Substitutions in a nanobody against an IrrE N-terminal-like domain

The surface this nanobody covers has two characters: a largely hydrophobic stretch of strands, and a more polar region of helices and loops bearing histidines and glutamates. It belongs to an IrrE N-terminal-like domain-containing protein from Erysipelotrichaceae, and the sequence shown may be just one domain. All structures and binding outcomes here are computed, not measured.

Target sequence: MGFEDFCRQNNICVTRCCLPKTTKGLCYLLEDTYYVLLNWNYSIEVNKQSLKHELIHILKNHFNTDISSEDDCEKEVDMIMPYADQYLQDYGINME

Starting nanobody: QVQLQESGGGSVQAGGSLRLSCVASGSDGILVQEDWYRQAPGKQRELVAGISILGKITYGDFVKGRFTISRDNAKNTVYLQMDSLKPEDTAVYYCAARDVIRPRRLKRYWGHGTQVTVSS

The predicted pose of the binder on its target:
């Protein structure tokens, strides 16, 4: 399954836009759609890393307010990031 | 945290125009949605217009092209241009915003409201 098909099927909207210079990317859930915003002031390589980071948050369900602390969520993603491509591929996500 | 200050309300005769302004300050996050709502006495608060961080604009059905929402990012200000005003537009108009509070959570903020009164 291609990346664009995965996003479409899972209500994920990825957009490059202008964000504050200290923010490489962010993600939020609004009305059952995940919005992944990537700062176009950063390189494509940085945007790809930010995208992987936010996708892992989505896959780990880090948008529930009642389960995990921010620190725990970020630590979990940090542990996965060295293997992010393998992790995403296991979910059928090809970042090509 | 986020403070929203409306201005531009007042009284006008039917057919007239008003421009409302909402200035946002105090955000530690990123405002991803900004809206205008209104509430007339005895009625439910209803969406007038909204604009997202990506520029997507939504209007309430009753607007029918009479109102225009816009944003000036340099001033952290959202505007509501209201033209062809009718007595039924009389209400308190509220600015609302959704802030992304790190990490990944939305929080909604409301202004204090500004009165709009349209006379026949």
């Amino acid at each position: 399954m291609g990346f664009e098909d995965f996003c479409r099927q899972n209500n994920i909207c990825v957009t490059r836009c202008c964000l504050p210079k200290t923010t490489k990317g962010l993600c939020y859930l609004l009305e059952d759609t995940y919005y992944v915003l990537l700062n176009w002031n950063y390189s494509i390589e940085v945007n790809k890393q930010s995208l992987k980071h936010e996708l892992i948050h989505i896959l780990k369900n880090h948008f529930n307010t009642d389960i995990s602390s921010e620190d725990d969520c970020e630590k979990e993603v940090d542990m996965i990031m060295p293997y992010a491509d393998q992790y995403l591929q296991d979910y059928g996500i090809n970042m090509e | 945290q986020v403070q929203l200050q409306e201005s531009g309300g007042g009284s006008v005769q039917a057919g007239g125009s008003l421009r409302l302004s909402c200035v946002a300050s105090g955000s530690d996050g990123i405002l991803v949605q900004e809206d205008w709502y209104r509430q007339a006495p005895g009625k439910q608060r209803e969406l007038v217009a909204g604009i997202s961080i990506l520029g997507k604009i939504t209007y309430g059905d009753f607007v029918k092209g009479r109102f225009t929402i816009s944003r000036d990012n340099a001033k952290n200000t959202v505007y509501l241009q209201m033209d062809s005003l009718k007595p039924e537009d009389t209400a308190v108009y509220y600015c609302a915003a959704r802030d992304v509070i790190r990490p990944r959570r939305l929080k909604r903020y409301w202004g204090h409201g500004t009165q709009v009164t349209v006379s026949s």

Residues are numbered sequentially along each chain, not by an antibody scheme. Each mutant is made from and compared with the reference, the best design up to that point.

1. What happens when CDR2 becomes more polar through p.Ile53Thr and p.Leu54Asn? The binder's Ile53 rests on target Leu37, and its Leu54 lies across target Thr15, Cys17 and Leu37. The mutant ranks worse, so the starting design remains the reference. Thr53 still reaches Leu37, but Asn54 keeps only Thr15. Reduced hydrophobic cover of these strands may be the cause, though neither substitution is tested alone.

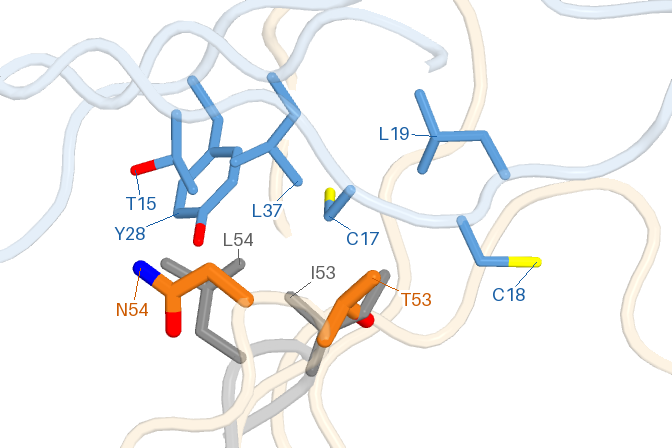
The substitutions p.Ile53Thr and p.Leu54Asn, with old side chains in gray, new ones in orange, and target residues including Thr15, Cys17 and Leu37 in blue. In every panel, a dashed line is a polar contact in that particular model; the text counts only contacts that most of the models share.

2. Does p.Arg102Tyr in CDR3 make a difference? The arginine only grazes Glu70 on a target helix. The substitution is predicted to be neutral and is not kept. Tyrosine makes equally marginal contact, while the binder's neighboring Pro103 comes away from Glu70. A positive charge so loosely engaged probably contributes little.

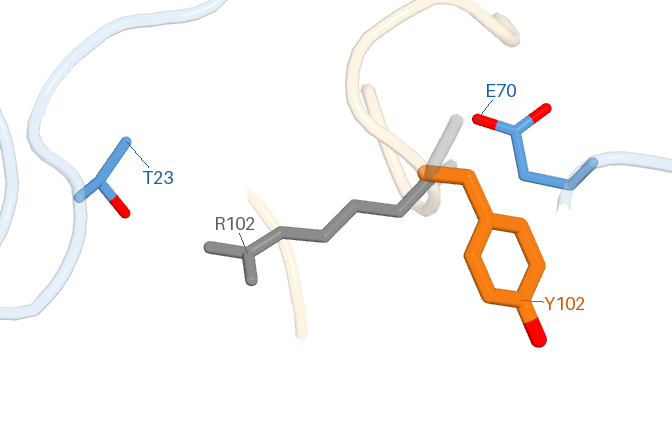
The substitution p.Arg102Tyr with target Thr23 and Glu70.

3. How do two isoleucines, p.Arg105Ile and p.Leu106Ile, fare in CDR3? Binder Arg105 lies against Thr65 in a target loop, and Leu106 against the target's strand residues Tyr28 and Leu30. This mutant ranks about level with the reference, which stays. Ile105 meets target Ile67 instead, and Ile106 keeps both partners. Binder Val100 gains target Leu26 and binder Arg104 forms a backbone-to-backbone hydrogen bond with target Cys27, while Pro103 loses target Glu70. The gains and losses may cancel.

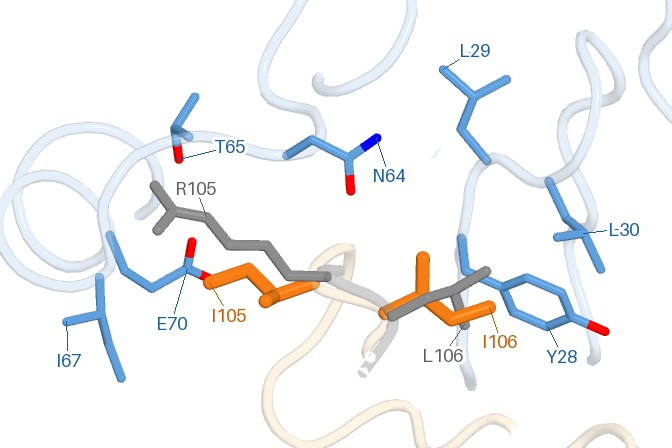
The pair p.Arg105Ile and p.Leu106Ile beside target Tyr28, Leu30, Thr65 and Ile67.

4. What does p.Arg98Ile do near the start of CDR3? The arginine leans on target Leu30. The mutant is predicted to bind more tightly and becomes the reference. Ile98 touches the same leucine, while binder Val100 gains target Leu26 and binder Arg105 leaves target Thr65. A compact hydrocarbon side chain is likely a better neighbor for leucine than a long, flexible, charged one.

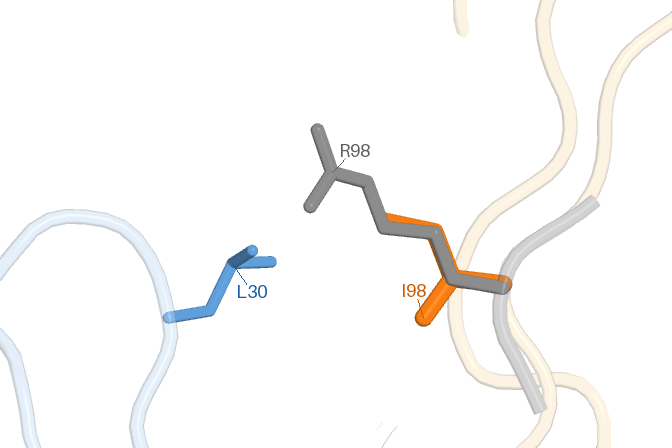
The substitution p.Arg98Ile next to target Leu30.

5. Does shortening an acidic CDR1 side chain with p.Glu34Asp matter? Glu34 has no consistent contact with the target. Predicted binding is essentially unchanged, and the glutamate stays. Asp34 finds no partner either, which presumably explains why its length counts for little.

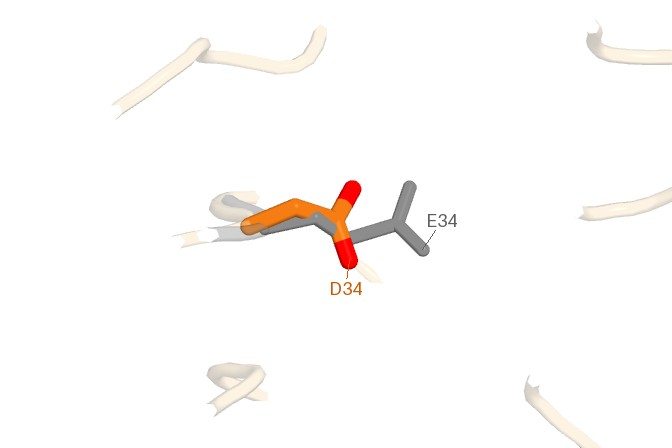
The substitution p.Glu34Asp, with no target residue near enough to draw.

6. What follows from combining p.Arg104Asn with p.Leu106Phe? In CDR3, Arg104 lies against target His57 and Phe63, hydrogen-bonds to His57 and the His62 backbone, and forms salt bridges with Glu70 and Glu74. Leu106 sits on target Tyr28 and Leu30. The predicted effect is strongly negative, and both are discarded. Asn104 stays against His57 and hydrogen-bonds to target Glu54, His57 and Glu74, without salt bridges. Phe106 keeps Tyr28 but trades Leu30 for target Leu29 and Phe63. Binder Pro103 gains Glu74, and binder Ile53 loses target Leu37. The bulky ring may force this rearrangement, although the missing arginine could also contribute.

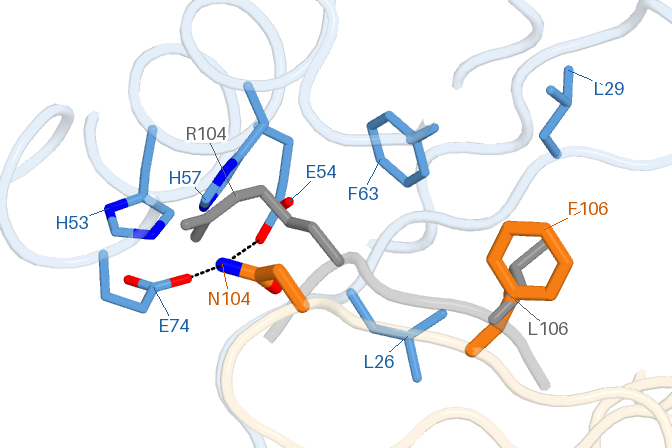
The pair p.Arg104Asn and p.Leu106Phe, with the old binder overlaid on the new pose, near target Leu29, Glu54, His57, Phe63 and Glu74.

7. How does the nanobody respond to p.Leu54Asp with p.Arg104Lys? Leu54 covers target Thr15, Cys17 and Leu37, while Arg104 engages target His57, His62, Phe63, Glu70 and Glu74. The mutant ranks about the same and is not carried forward. Asp54 retains Thr15 and Cys17, Lys104 touches only Phe63, and binder Ile53 slips off Leu37. The contacts do not explain why so much is lost at no apparent cost, but neither Leu54 nor the arginine's network seems indispensable.

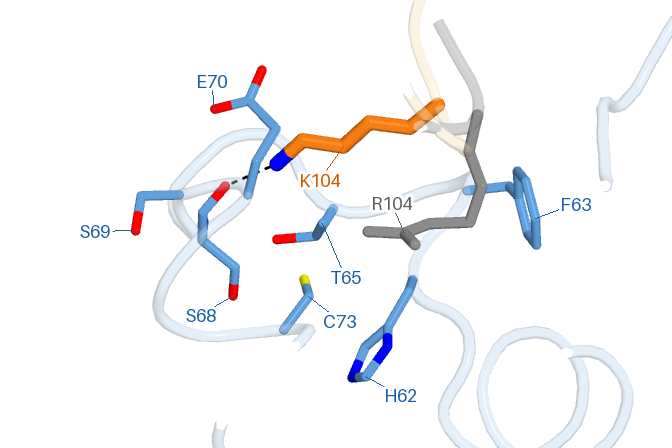
The substitution p.Arg104Lys among target residues including His62, Phe63 and Glu70.

8. What comes of making p.Glu34Asp, p.Asp99Tyr and p.Val100Tyr together? Glu34 in CDR1 and Asp99 in CDR3 have no regular target partner, whereas Val100 touches target Leu26 and Tyr28. The combination is predicted to boost binding, and all three enter the reference. Tyr100 contacts the same pair, Asp34 and Tyr99 remain unengaged, and binder Ile30 loses Leu26. The larger ring at 100 may cover the strand more fully, but an indirect effect of replacing Asp99 is also possible. On its own, p.Glu34Asp is predicted to be neutral.

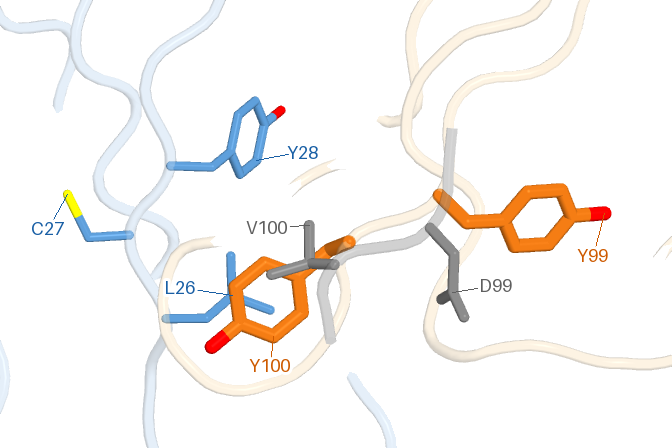
The substitutions p.Asp99Tyr and p.Val100Tyr with target Leu26, Cys27 and Tyr28.

9. What if p.Ile53Gly removes a side chain and p.Tyr100Phe a hydroxyl? Ile53 contacts target Leu37, and Tyr100 covers target Leu26 and Tyr28. This mutant is predicted to bind more weakly and is set aside. Phe100 keeps both partners, but Gly53 has no lasting contact. Binder Leu54 also loses target Thr15 and Leu37, and binder Arg105 loses target Ile67. Glycine plausibly loosens CDR2, though a role for the hydroxyl cannot be excluded.

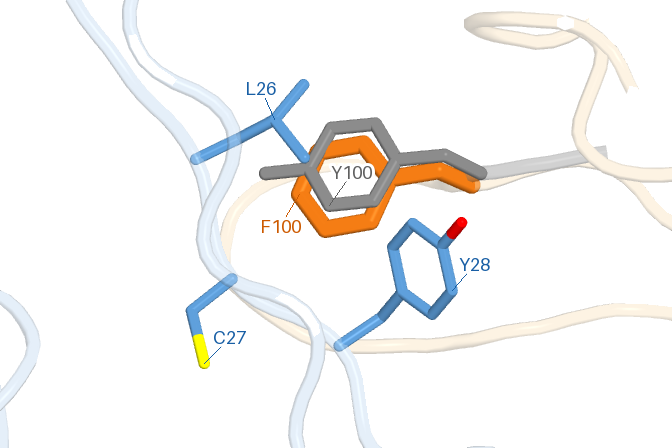
The substitution p.Tyr100Phe beside target Leu26, Cys27 and Tyr28.

10. What is the effect of two more aromatic rings, from p.Val32Tyr and p.Pro103Tyr? Val32 in CDR1 touches target Tyr28, and Pro103 in CDR3 touches target Glu70. The mutant ranks far worse, leaving the reference in place. It cannot be positioned reliably on the target, so its contacts are unknown. Either tyrosine might be too large, or CDR3 might depend on proline's rigidity.

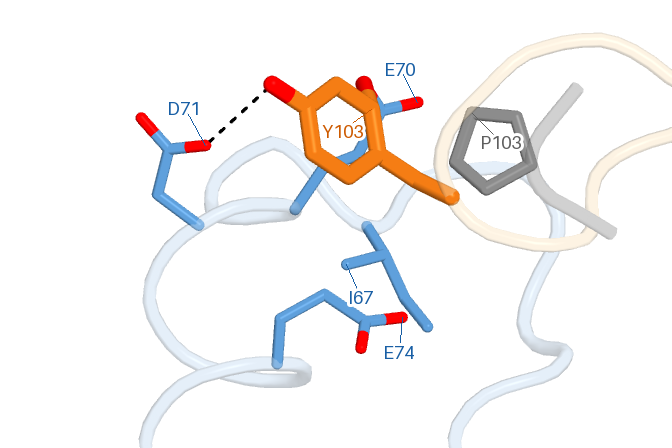
The substitution p.Pro103Tyr with target Ile67, Glu70, Asp71 and Glu74.

11. How do the smaller residues of p.Leu54Val and p.Leu106Pro perform? Leu54 spans target Thr15, Cys17 and Leu37, and Leu106 bridges target Tyr28 and Leu30. The pair is predicted to diminish binding sharply and is dropped. Val54 keeps Thr15 and Cys17, and Pro106 only Tyr28. Binder Arg104 loses its salt bridge to target Glu70, and Arg105 parts from target Ile67. Because position 54 accepts aspartate in mutant 7, proline is the likelier cause, perhaps by distorting the CDR3 backbone.

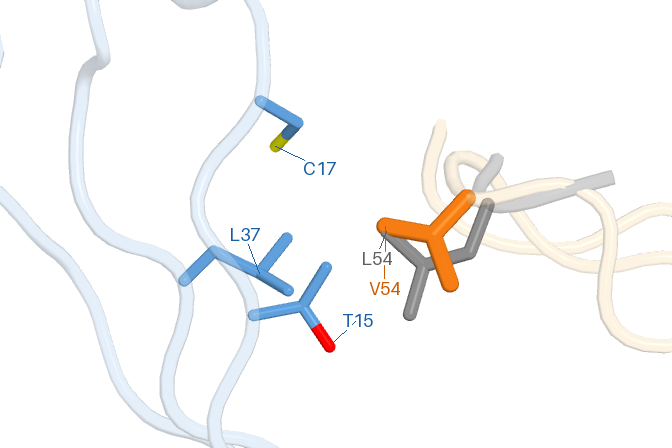
The substitution p.Leu54Val near target Thr15, Cys17 and Leu37.

12. What does p.Leu106Phe do by itself? The binder's leucine nestles against target Tyr28 and Leu30. The substitution is predicted to be highly deleterious and is rejected. No dependable model of the complex emerges. The site probably has too little room for a rigid aromatic ring, which could also account for much of the decline in mutant 6.

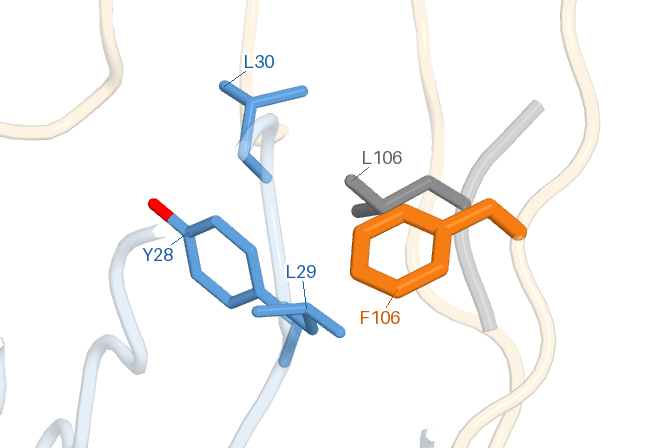
The substitution p.Leu106Phe with target Tyr28, Leu29 and Leu30.

13. Does moving a side-chain branch, as p.Leu31Ile and p.Leu106Ile do, change anything? Leu31 in CDR1 has no persistent target contact, while Leu106 meets target Tyr28 and Leu30. The mutant ranks better and takes over as the reference. Ile31 still has no regular partner and Ile106 has the same ones as before, so the contacts offer no explanation. A subtle change in loop shape or fit is possible.

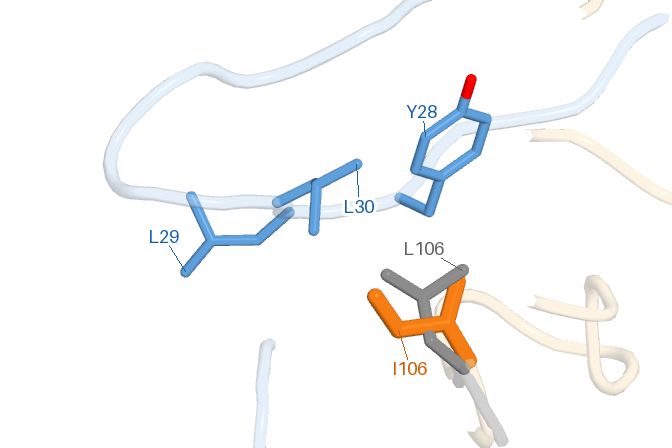
The substitution p.Leu106Ile alongside target Tyr28, Leu29 and Leu30.

14. What happens when p.Tyr100Thr and p.Ile106Arg bring a small polar residue and a charged one into CDR3? Tyr100 lies over target Leu26 and Tyr28, and Ile106 over target Tyr28 and Leu30. This mutant is predicted to bind far more weakly and is not retained. Its placement is too uncertain to assign contacts. Threonine probably covers less of the hydrophobic strand, and arginine would be costly to bury there, but their shares cannot be separated.

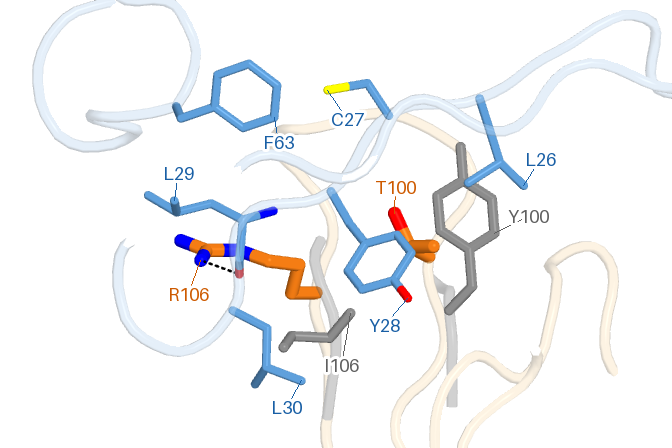
The pair p.Tyr100Thr and p.Ile106Arg with target Leu26, Tyr28, Leu30 and Phe63.

15. What does the reversion p.Ile106Leu reveal? Ile106 sits against target Tyr28 and Leu30. The predicted effect is negligible, and the reference keeps isoleucine. Leu106 holds both contacts, although binder Ile98 loses Leu30. The two isomers look nearly interchangeable here, which hints that p.Leu31Ile contributes to the gain in mutant 13.

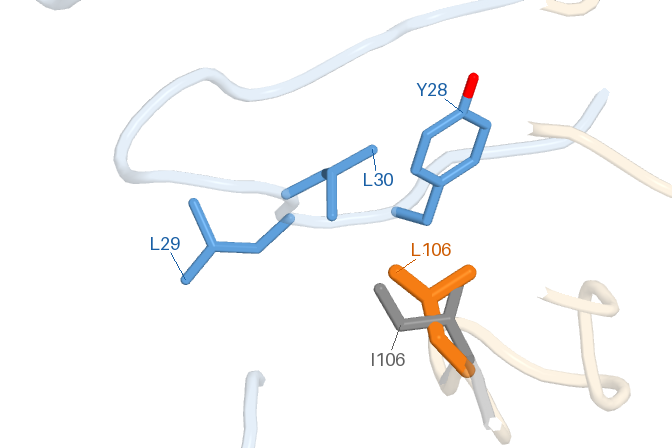
The substitution p.Ile106Leu near target Tyr28, Leu29 and Leu30.

16. How do p.Asp34Met, p.Tyr100Ala and p.Ile106Leu act together? Asp34 has no stable target contact, Tyr100 covers target Leu26 and Tyr28, and Ile106 meets target Tyr28 and Leu30. The mutant ranks worse, and the reference stands. Met34 remains unengaged and Leu106 keeps both partners, but Ala100 reaches only Leu26. Binder Ile30 regains Leu26, Ile98 loses Leu30, and Arg105 loses a hydrogen bond to the backbone of target Thr65. Since p.Ile106Leu alone changes little, removing the ring from Tyr28 is the likeliest cause, though methionine is not ruled out.

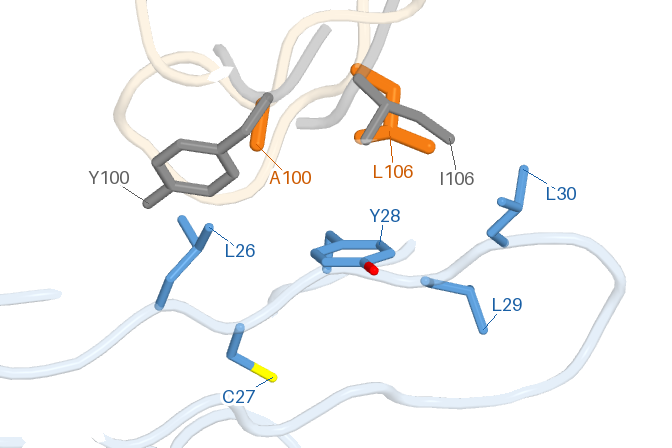
The substitutions p.Tyr100Ala and p.Ile106Leu along the target strand from Leu26 to Leu30.

The best design overall is mutant 13, which ranks far better than the starting nanobody and has a confidently predicted interface. It carries p.Leu31Ile, p.Glu34Asp, p.Arg98Ile, p.Asp99Tyr, p.Val100Tyr and p.Leu106Ile.

Final nanobody: QVQLQESGGGSVQAGGSLRLSCVASGSDGIIVQDDWYRQAPGKQRELVAGISILGKITYGDFVKGRFTISRDNAKNTVYLQMDSLKPEDTAVYYCAAIYYIRPRRIKRYWGHGTQVTVSS

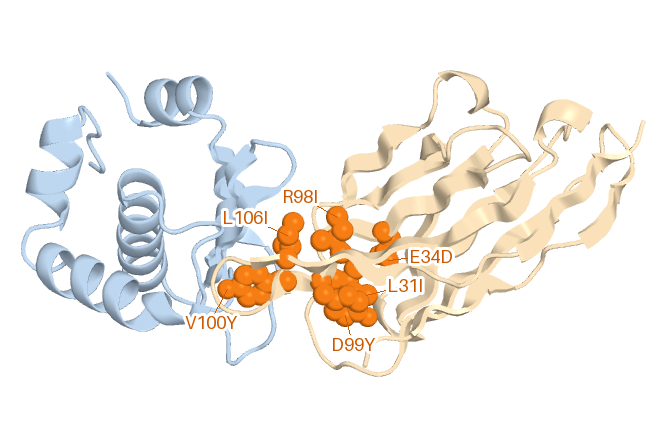
The whole final complex, with the target in pale blue, the binder in pale orange and side chains that differ from the start as orange spheres.

Above all, the predictions favor well-fitted hydrophobic cover of target Leu26, Tyr28 and Leu30. On the binder, that means isoleucine rather than arginine at 98, probably a large aromatic residue at 100, and isoleucine or leucine at 106, with Val32 also against Tyr28. Binder Ile53 and Leu54 extend the interface over target Thr15, Cys17 and Leu37, and Ile30 touches target Pro20. On the polar side, binder Arg104 engages target His57, His62, Phe63, Glu70 and Glu74, flanked by Pro103 on Glu70 and Arg105 on target Thr65 and Ile67. Positions 104 and 105 appear to have some latitude, accepting lysine and isoleucine respectively in paired substitutions.

The clearest thing the predictions disfavor is phenylalanine at 106. Combined substitutions also argue, less directly, against proline or arginine there, small residues at 100, glycine or threonine at 53, and tyrosines at 32 and 103 together.